A binder for this site faced a mixed chemical problem: covering exposed hydrophobic side chains on several helices while accommodating the charged and polar groups around them. The target was a DUF2971 domain-containing protein from Hyphomicrobiales, and the starting design was a 63-residue helical minibinder.

Target sequence: MIGLDPDAIREVMIFFPYASEKTIAAIECGQEFVHYCDGNAGLSMIQNKEVWLRNTTWMNDLSEIRYGTALLIGAYNGDRGKDLREALNAEWPGFTEEFERIFSSWIDHWQQETYIACLTEKLPKEDKIGRLSMWRAYGKGSSPIAFVINGGPLLRPSDAVGAYSSPVAYLDQDDFNNEFSKMVANIIGNLDFLRGNGRDRVFNHLFAAFRYAIICTKHPSFYEEREWRVVYQPTFEPSERMVEDTKVISGAPQRIFKIPMRDYPDEGFFGATLPDLLVRIIIGPGPDAASLQREFVHFLQKESVPDPLQKVVISNVPLRT

Starting binder: DEMEELYKKMTKRSREFFDSLSEEDRKRLFSISNQFHRVFGAVRGLSNEELLELMKEVKKEMK

Backbone model:
């Protein structure tokens, strides 16, 4: 078996219990994902074979980062955080002093250097219809569209492009504390293993767990989104394959990064080309839906995507604009 | 060197932040970056089914 290293996976499962359980479940069920966008963004992604990651500072995502930060601070300063700090400092004196200094000194900077793309888990009932709340969010002016994609590349970890996926957790403070406690229990219950792998690996995993907890925790009221985020933070995991650009979005210039829709099989990144990745295009309701269907079929034919007529459907969801 | 290669890939804003750090803190950032390359390199080329099998096996071994 190529690339088997159970130590690396065990470390991830110790520090990311929620994401690991969601990943297992998603692979088991063959989870597909959906990207909702306006027609212009959708056209651009197909024509240029790229996925856009938007800077979080322009999307109200900064308030979500502040929410995740507050929950994390609450858990870290609480009883399970005390257990964590005591265990780590007993193993490595000065561990939490360094960790807190590094995290505090970098948090304001890297919050401004965070780029995300948002995908939702597809439910079986949504297969050709989409999700009403998402159609409402994108339905102003013209028919929105949804790209249904194969979950394979999202669910397989890879360092090929320096962007990494994580499910969003919808947690209040009590539920966040419960998930934090699972991580702490994993760390304490596996201390012999972690000690053998060394201080730096533990430090760096904990740092990643804190970064992703902040980025990928939302208020429980958003639970219906069932979101996963593809996260790019060039401060920590920069990649030459991620292309920076500036686009006008909602009337304002915004920095983005672009993931190319291509494979890097020597680096374990595959299934990401348009023909392999795209399951379906769902066109949201609207007066131009039939014309959009024809145009997207044409684009898919031009790009040699198999079965283009079957892959472009119009949703029959009732929607008032 | 490896630090210089990482540095070239960064945004200007990230390089400026790097330049403001002590040598010790720059080494920490480099170590953080290498962690992900090591972790995900270790599972390079696995299918989704192979990854799932590995995760389930590891889950059994954890307490």
């Amino acid at each position: 078996m190529i690339g088997l290293d159970p130590d690396a996976i065990r470390e991830v499962m110790i520090f990311f219990p929620y994401a690991s359980e969601k990943t297992i479940a998603a692979i088991e069920c063959g989870q597909e994902f959906v990207h909702y966008c306006d027609g212009n963004a959708g056209l651009s992604m197909i024509q240029n074979k790229e996925v856009w990651l938007r800077n979080t500072t322009w999307m109200n995502d900064l308030s979500e980062i502040r929410y995740g930060t507050a929950l994390l601070i609450g858990a870290y300063n609480g009883d399970r955080g005390k257990d964590l700090r005591e265990a780590l400092n007993a193993e490595w004196p000065g561990f939490t002093e360094e960790f807190e200094r590094i995290f505090s000194s970098w948090i304001d900077h890297w919050q401004q250097e965070t780029y995300i793309a948002c995908l939702t888990e597809k439910l079986p009932k949504e297969d050709k219809i989409g999700r009403l709340s998402m159609w409402r969010a994108y339905g102003k002016g013209s028919s929105p569209i949804a790209f249904v994609i194969n979950g394979g590349p999202l669910l397989r970890p890879s360092d090929a492009v320096g962007a990494y996926s994580s499910p969003v957790a919808y947690l209040d403070q009590d539920d966040f504390n419960n998930e934090f406690s699972k991580m702490v229990a994993n760390i304490i219950g596996n201390l012999d293993f972690l000690r053998g792998n060394g201080r730096d690996r533990v430090f760096n995993h904990l740092f990643a767990a804190f970064r992703y907890a902040i980025i990928c925790t939302k208020h429980p009221s958003f639970y219906e989104e069932r979101e996963w985020r593809v996260v790019y933070q060039p401060t920590f995991e920069p990649s030459e394959r991620m292309v920076e650009d500036t686009k006008v979005i909602s009337g304002a210039p915004q920095r983005i990064f672009k993931i190319p829709m291509r494979d890097y099989p020597d680096e374990g990144f595959f299934g990401a080309t348009l023909p392999d990745l795209l399951v379906r295009i769902i066109i949201g309701p609207g007066p131009d839906a039939a014309s959009l269907q024809r145009e997207f079929v044409h684009f898919l034919q031009k790009e040699s995507v198999p079965d283009p007529l079957q892959k472009v459907v119009i949703s029959n969801v009732p929607l008032r604009t | 060197d490896e630090m210089e290669e990482l540095y070239k890939k960064m945004t200007k804003r990230s390089r400026e932040f790097f330049d403001s750090l002590s040598e010790e803190d720059r080494k920490r950032l480099f170590s953080i970056s290498n962690q992900f390359h090591r972790v995900f390199g270790a599972v390079r080329g696995l299918s989704n089914e192979e990854l799932l099998e590995l995760m389930k096996e590891v889950k059994k071994e954890m307490k």

All structures and binding effects described here were predicted by computation, and none was measured. Each variant carried two swaps in the binder and was compared with the parent sequence, meaning the best design up to that point.

## Variant 1: S31->E and R44->A

S31, in the binder's third helix, hydrogen-bonded to target N204. R44, in the following loop, formed a salt bridge with target D159 and lay against E267. In simulations of the complex, the variant was predicted to bind less favorably than the parent sequence.

E31 only grazed target D200, and A44 scarcely reached the target. Losing either polar anchor could have explained the decline.

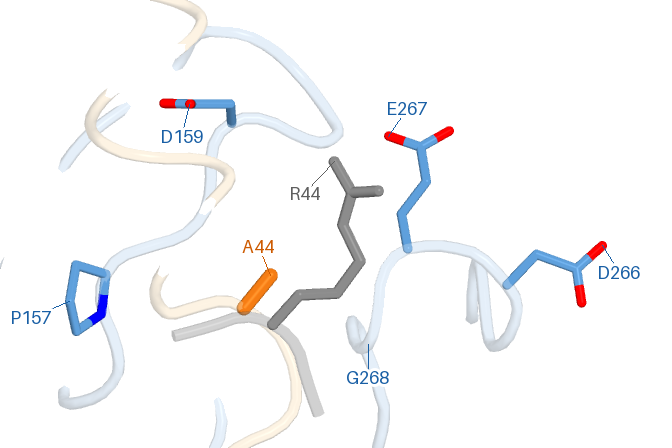
R44->A near target D159 and E267, with the old side chain gray, the new one orange and target residues blue. The close-ups each come from a single predicted structure, whose polar contacts are dashed; the text goes by what most predictions agree on, which may be fewer bonds.

## Variant 2: F17->A and L54->K

F17, in the second helix, rested on target W106 and H109, while L54, in the fourth, touched target L4 and I9. These swaps were predicted to leave the binder about as able to bind.

A17 kept H109 and K54 kept I9. The lost packing apparently mattered little, or was offset by a new backbone hydrogen bond between binder G41 and target G3.

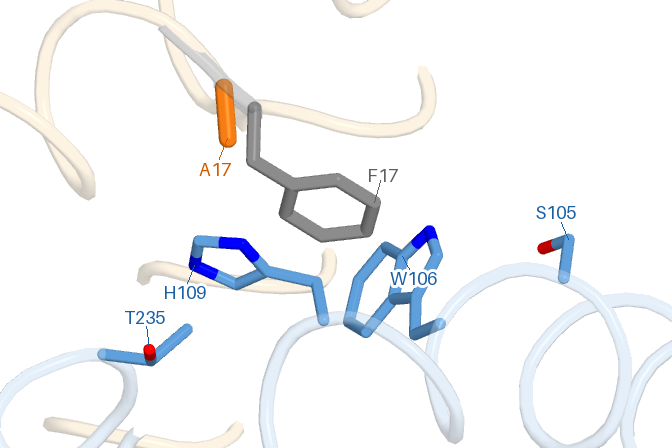
F17->A beside target W106 and H109.

## Variant 3: F17->Y and L46->T

The ring of F17 lay on target W106 and H109, and loop residue L46 only brushed target L4, R156 and F270. Predicted affinity was essentially maintained.

Y17 added hydrogen bonds to target S105 and the W106 backbone, and T46 packed against L4. The new bonds may merely have repaid the cost of taking those polar groups out of water.

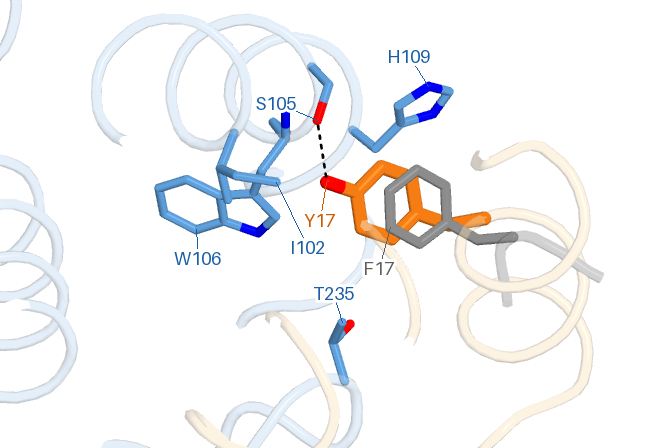
F17->Y with target S105, W106 and H109.

## Variant 4: L21->F and A42->Y

L21, in the loop after the second helix, touched target W106. A42, ending the third helix, touched target D5. Together the swaps were predicted to be roughly neutral for binding.

F21 kept W106 and reached target S105, while Y42 still met only D5. The larger rings seemingly found little extra surface to bury.

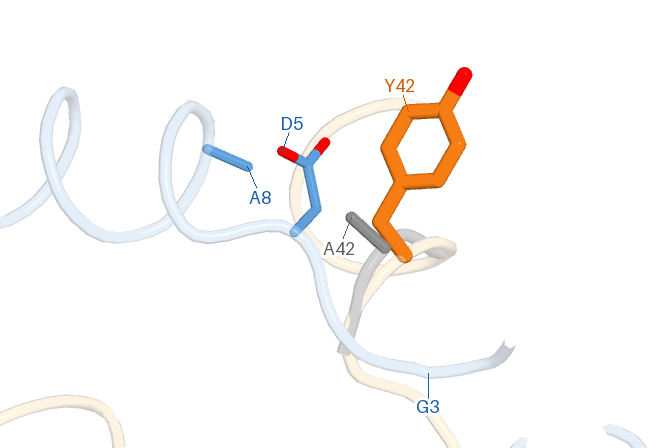
A42->Y near target G3, D5 and A8.

## Variant 5: L21->Y and R44->I

L21 contacted target W106, and R44 paired with target D159. These swaps seemed to diminish predicted affinity sharply.

Y21 hydrogen-bonded to target S105 but left W106. I44 still touched target E267 but offered D159 no charge. Both a hydrophobic contact and an ion pair had gone, and either may have contributed.

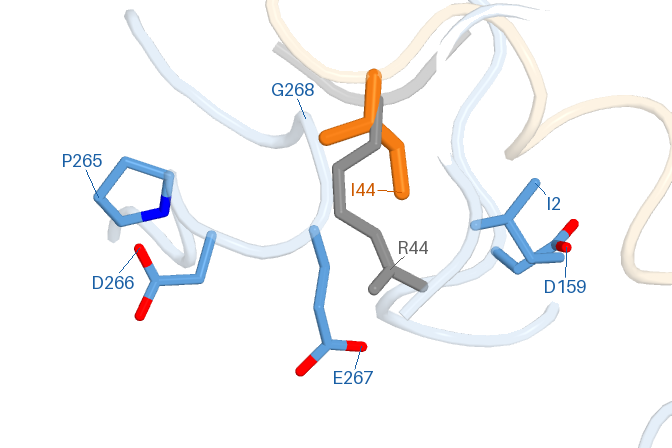
R44->I near target D159 and E267.

## Variant 6: R28->K and R44->T

R28, in the third helix, bridged target E98 and D200, hydrogen-bonded to N204 and lay against I102, W106 and F203. R44 paired with target D159. The prediction was that the swaps hurt binding badly.

K28 kept the D200 salt bridge but lost the E98 bridge, N204 and W106, and binder S31 also released N204. T44 lost D159. Lysine probably could not engage as many partners as arginine's broad guanidinium group, although its share of the damage was not isolated.

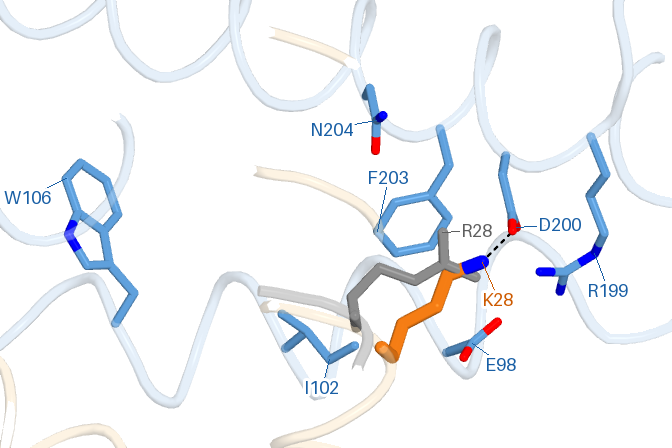
R28->K among target E98, W106, D200 and N204.

## Variant 7: R44->Y and K59->R

R44 paired with target D159. K59, in the fourth helix, paired with target E21 and touched M13. The variant was computed to bind less favorably than the parent sequence.

R59 preserved its salt bridge and added target I24. Y44 lay against target I2, E267 and G268, but this packing apparently did not replace the charge pair with D159.

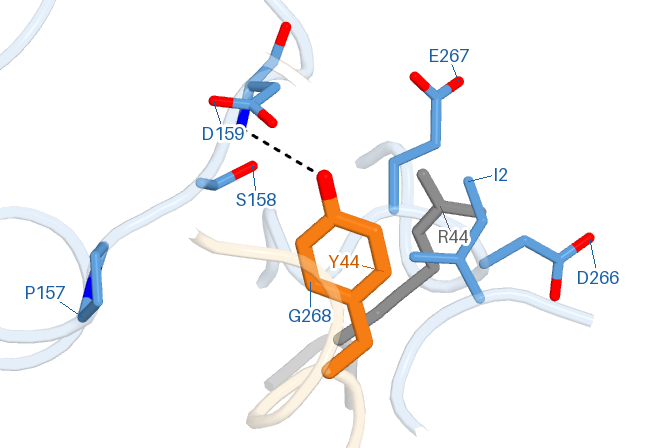
R44->Y with target I2, D159, E267 and G268.

## Variant 8: M55->P and K56->E

In the fourth helix, M55 nestled among target M13, S20, T23 and I24, and K56 formed a salt bridge with target E28. The swaps were expected to leave the binder far less able to bind.

Neither new residue held a steady contact. Proline lacks the amide hydrogen that a helix needs and may have distorted this one, while glutamate was probably repelled by E28.

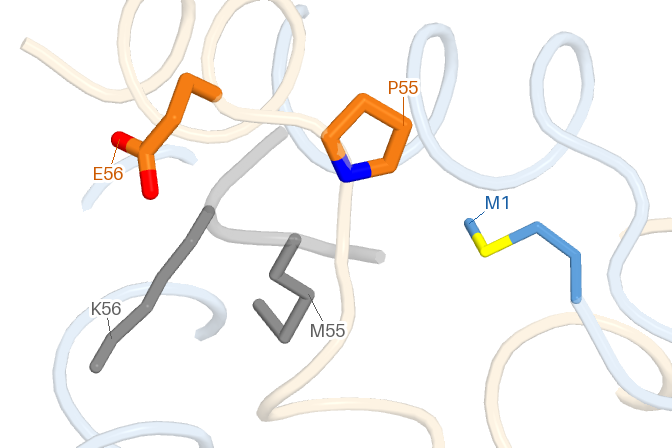
M55->P and K56->E, with the old binder laid onto the new pose and target M1 drawn.

## Variant 9: K9->R and F40->Q

K9, in the first helix, touched target P238 and E240. F40, in the third, lay on target P157, S158, D159 and Y164. Predicted affinity increased, and this variant became the parent sequence.

R9 added a hydrogen bond to the P238 backbone, while Q40 kept only D159. Binder R13 also gained a hydrogen bond to target Y115 and a salt bridge to E244. The new bonds may have helped, as may placing an amide beside a polar loop, but neither swap was tested alone.

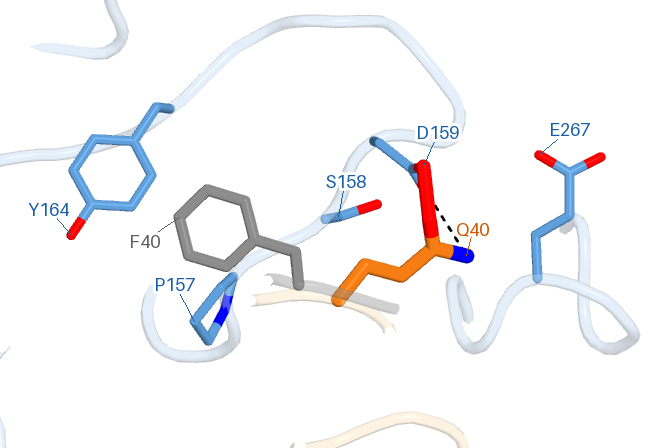
F40->Q beside target P157, S158, D159 and Y164.

## Variant 10: R38->H and L52->F

R38, in the third helix, now bridged target D5 and E11 while sitting near the like charge of target R201. L52, in the fourth, touched target I24, I27 and E28. The swaps were predicted to be strongly detrimental to binding.

H38 made only a hydrogen bond to D5. F52 kept the same neighbors, but binder K56 lost its salt bridge to E28, so the bulkier ring may have disturbed the seating of this helix.

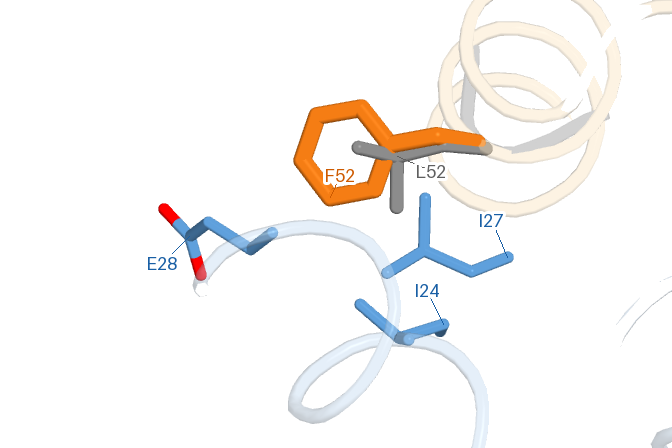
L52->F against target I24, I27 and E28.

## Variant 11: F36->I and R38->Q

F36, in the third helix, packed against target Y164 and E237. R38 paired with target D5 and E11, close to target R201. The swaps seemed to enhance modelled affinity, and both passed into the parent sequence.

I36 kept both neighbors. Q38 gave up the salt bridges and hydrogen-bonded to R201, and binder Q40 gained a backbone hydrogen bond with target S158. Turning a repulsion into a hydrogen bond plausibly helped, though a better fit of isoleucine could also have contributed.

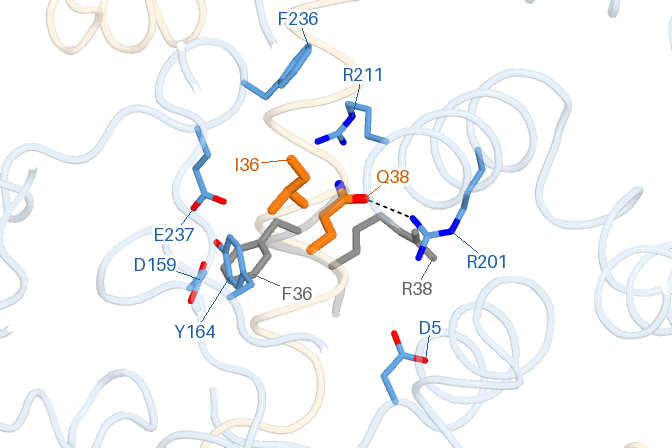
F36->I and R38->Q with target D5, Y164, R201 and E237.

## Variant 12: M55->Q and K56->E

M55 lay on target S20, T23 and I24, and K56 paired with target E28. By prediction, the swaps hurt binding.

Q55 retained only I24, E56 had no lasting contact, and binder N48 lost its hydrogen bonds to target G152 and R156. The decline was milder than with proline at 55, albeit from a different parent sequence, consistent with an intact helix that had lost packing and a charge pair.

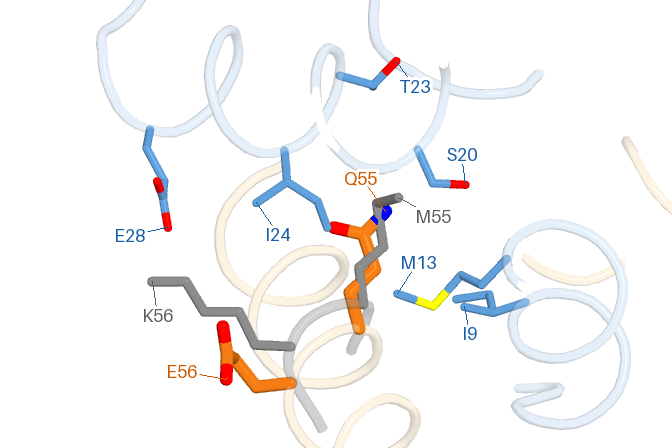
M55->Q and K56->E facing target S20, T23, I24 and E28.

## Variant 13: L21->F and K59->R

Binder L21 touched target W106, while K59 touched target M13 and paired with target E21. In simulations, the variant was predicted to bind much less favorably than the parent sequence.

R59 kept its salt bridge. F21 moved to target S105, and binder D25 and R28 also lost W106. Uncovering that tryptophan may have been costly, since F21 had retained it in the neutral variant 4. K59->R, however, had also appeared in the unfavorable variant 7.

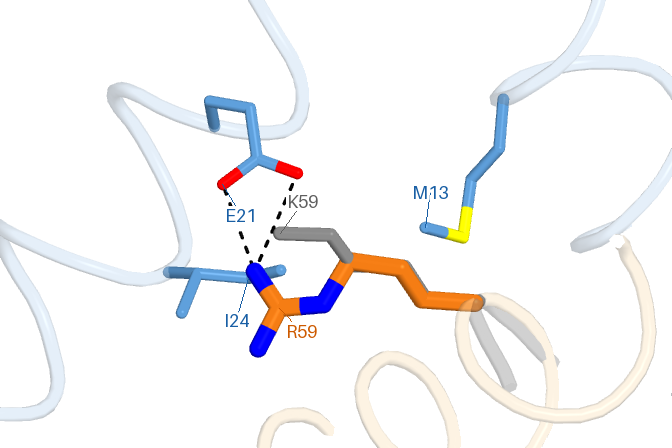
K59->R with target M13, E21 and I24.

## Variant 14: R13->H and M55->S

R13, in the second helix, bridged target E113 and E244 and hydrogen-bonded to Y115. M55 covered target S20, T23 and I24. The swaps were predicted to leave the binder much less able to bind.

H13 hydrogen-bonded to target H109 and Q112 but made no salt bridges, as suited a shorter, mostly uncharged side chain. S55 kept only I24, and several binder residues left target W106. The damage probably had more than one source.

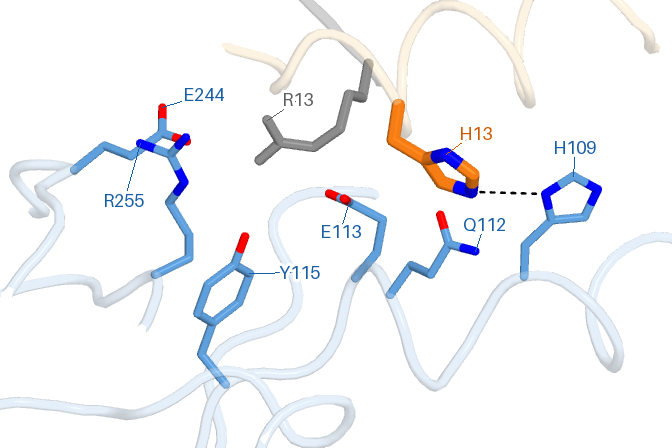
R13->H near target H109, Q112, E113, Y115 and E244.

## Variant 15: R44->Q and L51->W

R44 paired with target D159 and touched I2 and E267. L51, in the fourth helix, touched target I27. Computed affinity decreased relative to the parent sequence.

Q44 hydrogen-bonded to the D159 backbone. W51 left I27 for target I9 and P157 and bonded to the L155 backbone. These contacts apparently did not compensate for the missing salt bridge, though the tryptophan may have carried its own cost.

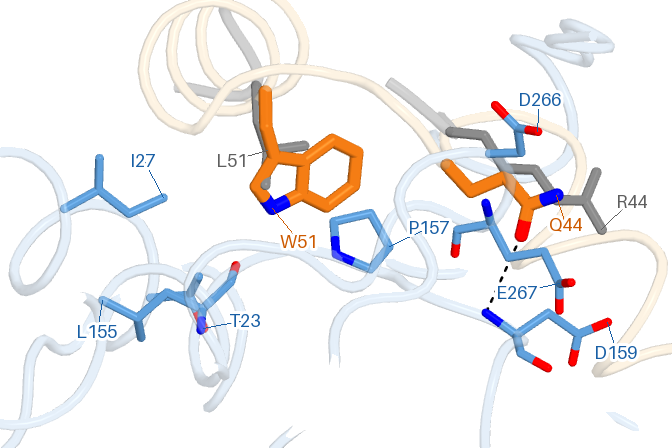
R44->Q and L51->W with target I27, L155, P157 and D159.

## Variant 16: S31->N and K56->R

S31 hydrogen-bonded to target N204, and K56 paired with target E28. The swaps were predicted to be about neutral for binding.

N31 still bonded to N204 and R56 still bridged E28. Both positions seemed to tolerate a new shape that preserved the chemistry.

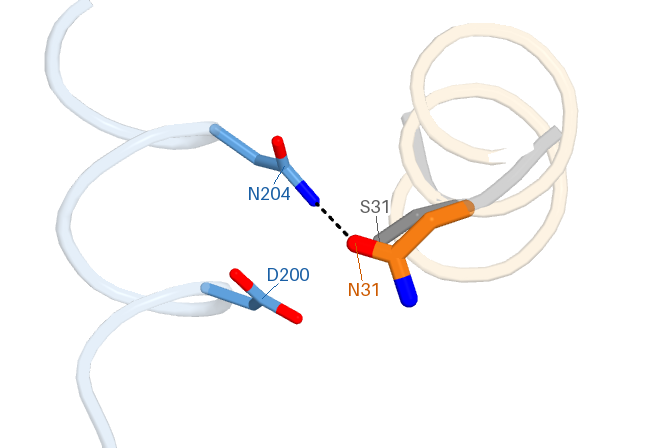
S31->N beside target D200 and N204.

## Variant 17: F17->N and M62->H

F17 lay on target W106, H109 and T235. M62, near the end of the fourth helix, lay on target R10, M13 and I14. The swaps seemed to diminish predicted affinity greatly.

N17 kept only H109, H62 kept only R10, and binder R13 lost target Y115 and E244. Because alanine had been tolerated at 17, suspicion fell on the lost methionine packing, although asparagine, a poor helix former, could also have been responsible.

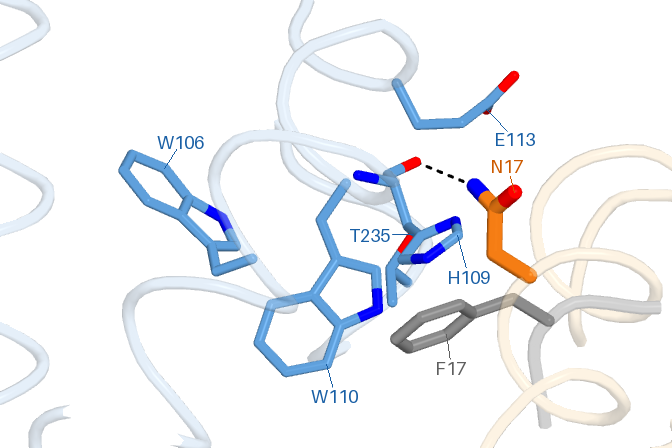
F17->N near target W106, H109 and T235.

## What this target wanted from a binder

The best design overall was variant 11, which carried K9->R, F40->Q, F36->I and R38->Q and was predicted to bind better than the starting design.

Final binder: DEMEELYKRMTKRSREFFDSLSEEDRKRLFSISNQIHQVQGAVRGLSNEELLELMKEVKKEMK

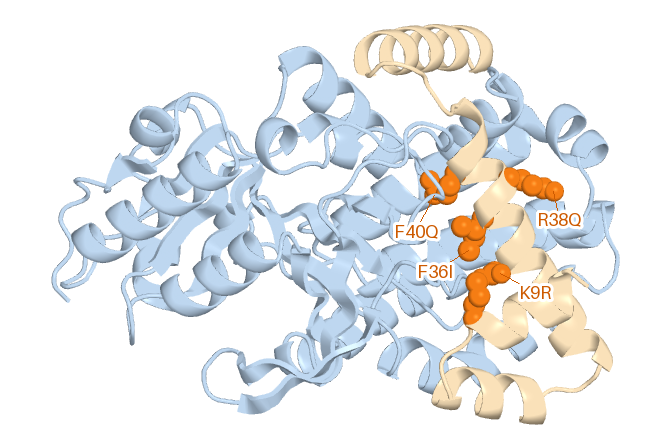
The whole final complex, with the target pale blue, the binder pale orange and the side chains that differ from the start as orange spheres.

Because swaps came in pairs, these lessons remained inferences. The predictions favored positive side chains facing the target's acids: binder R13 at E113 and E244, R28 at E98 and D200, R44 at D159, and lysine or arginine at 56 beside E28. Every variant that replaced R44 was predicted to fare worse. The predictions also favored neutral hydrogen-bonding residues, with serine or asparagine at 31 for target N204 and glutamine at 38 for target R201. R9, I36 and Q40 belonged to the favored combinations.

Hydrophobic coverage was favored from binder L21 on target W106, and from L52, M55 and M62 along the target's N-terminal helices. Extra aromatic bulk brought no predicted gain. The predictions argued against proline in the fourth helix, glutamate opposite target E28, polar replacements for those methionines, and trading the salt bridges at 13, 28 or 44 for other contacts.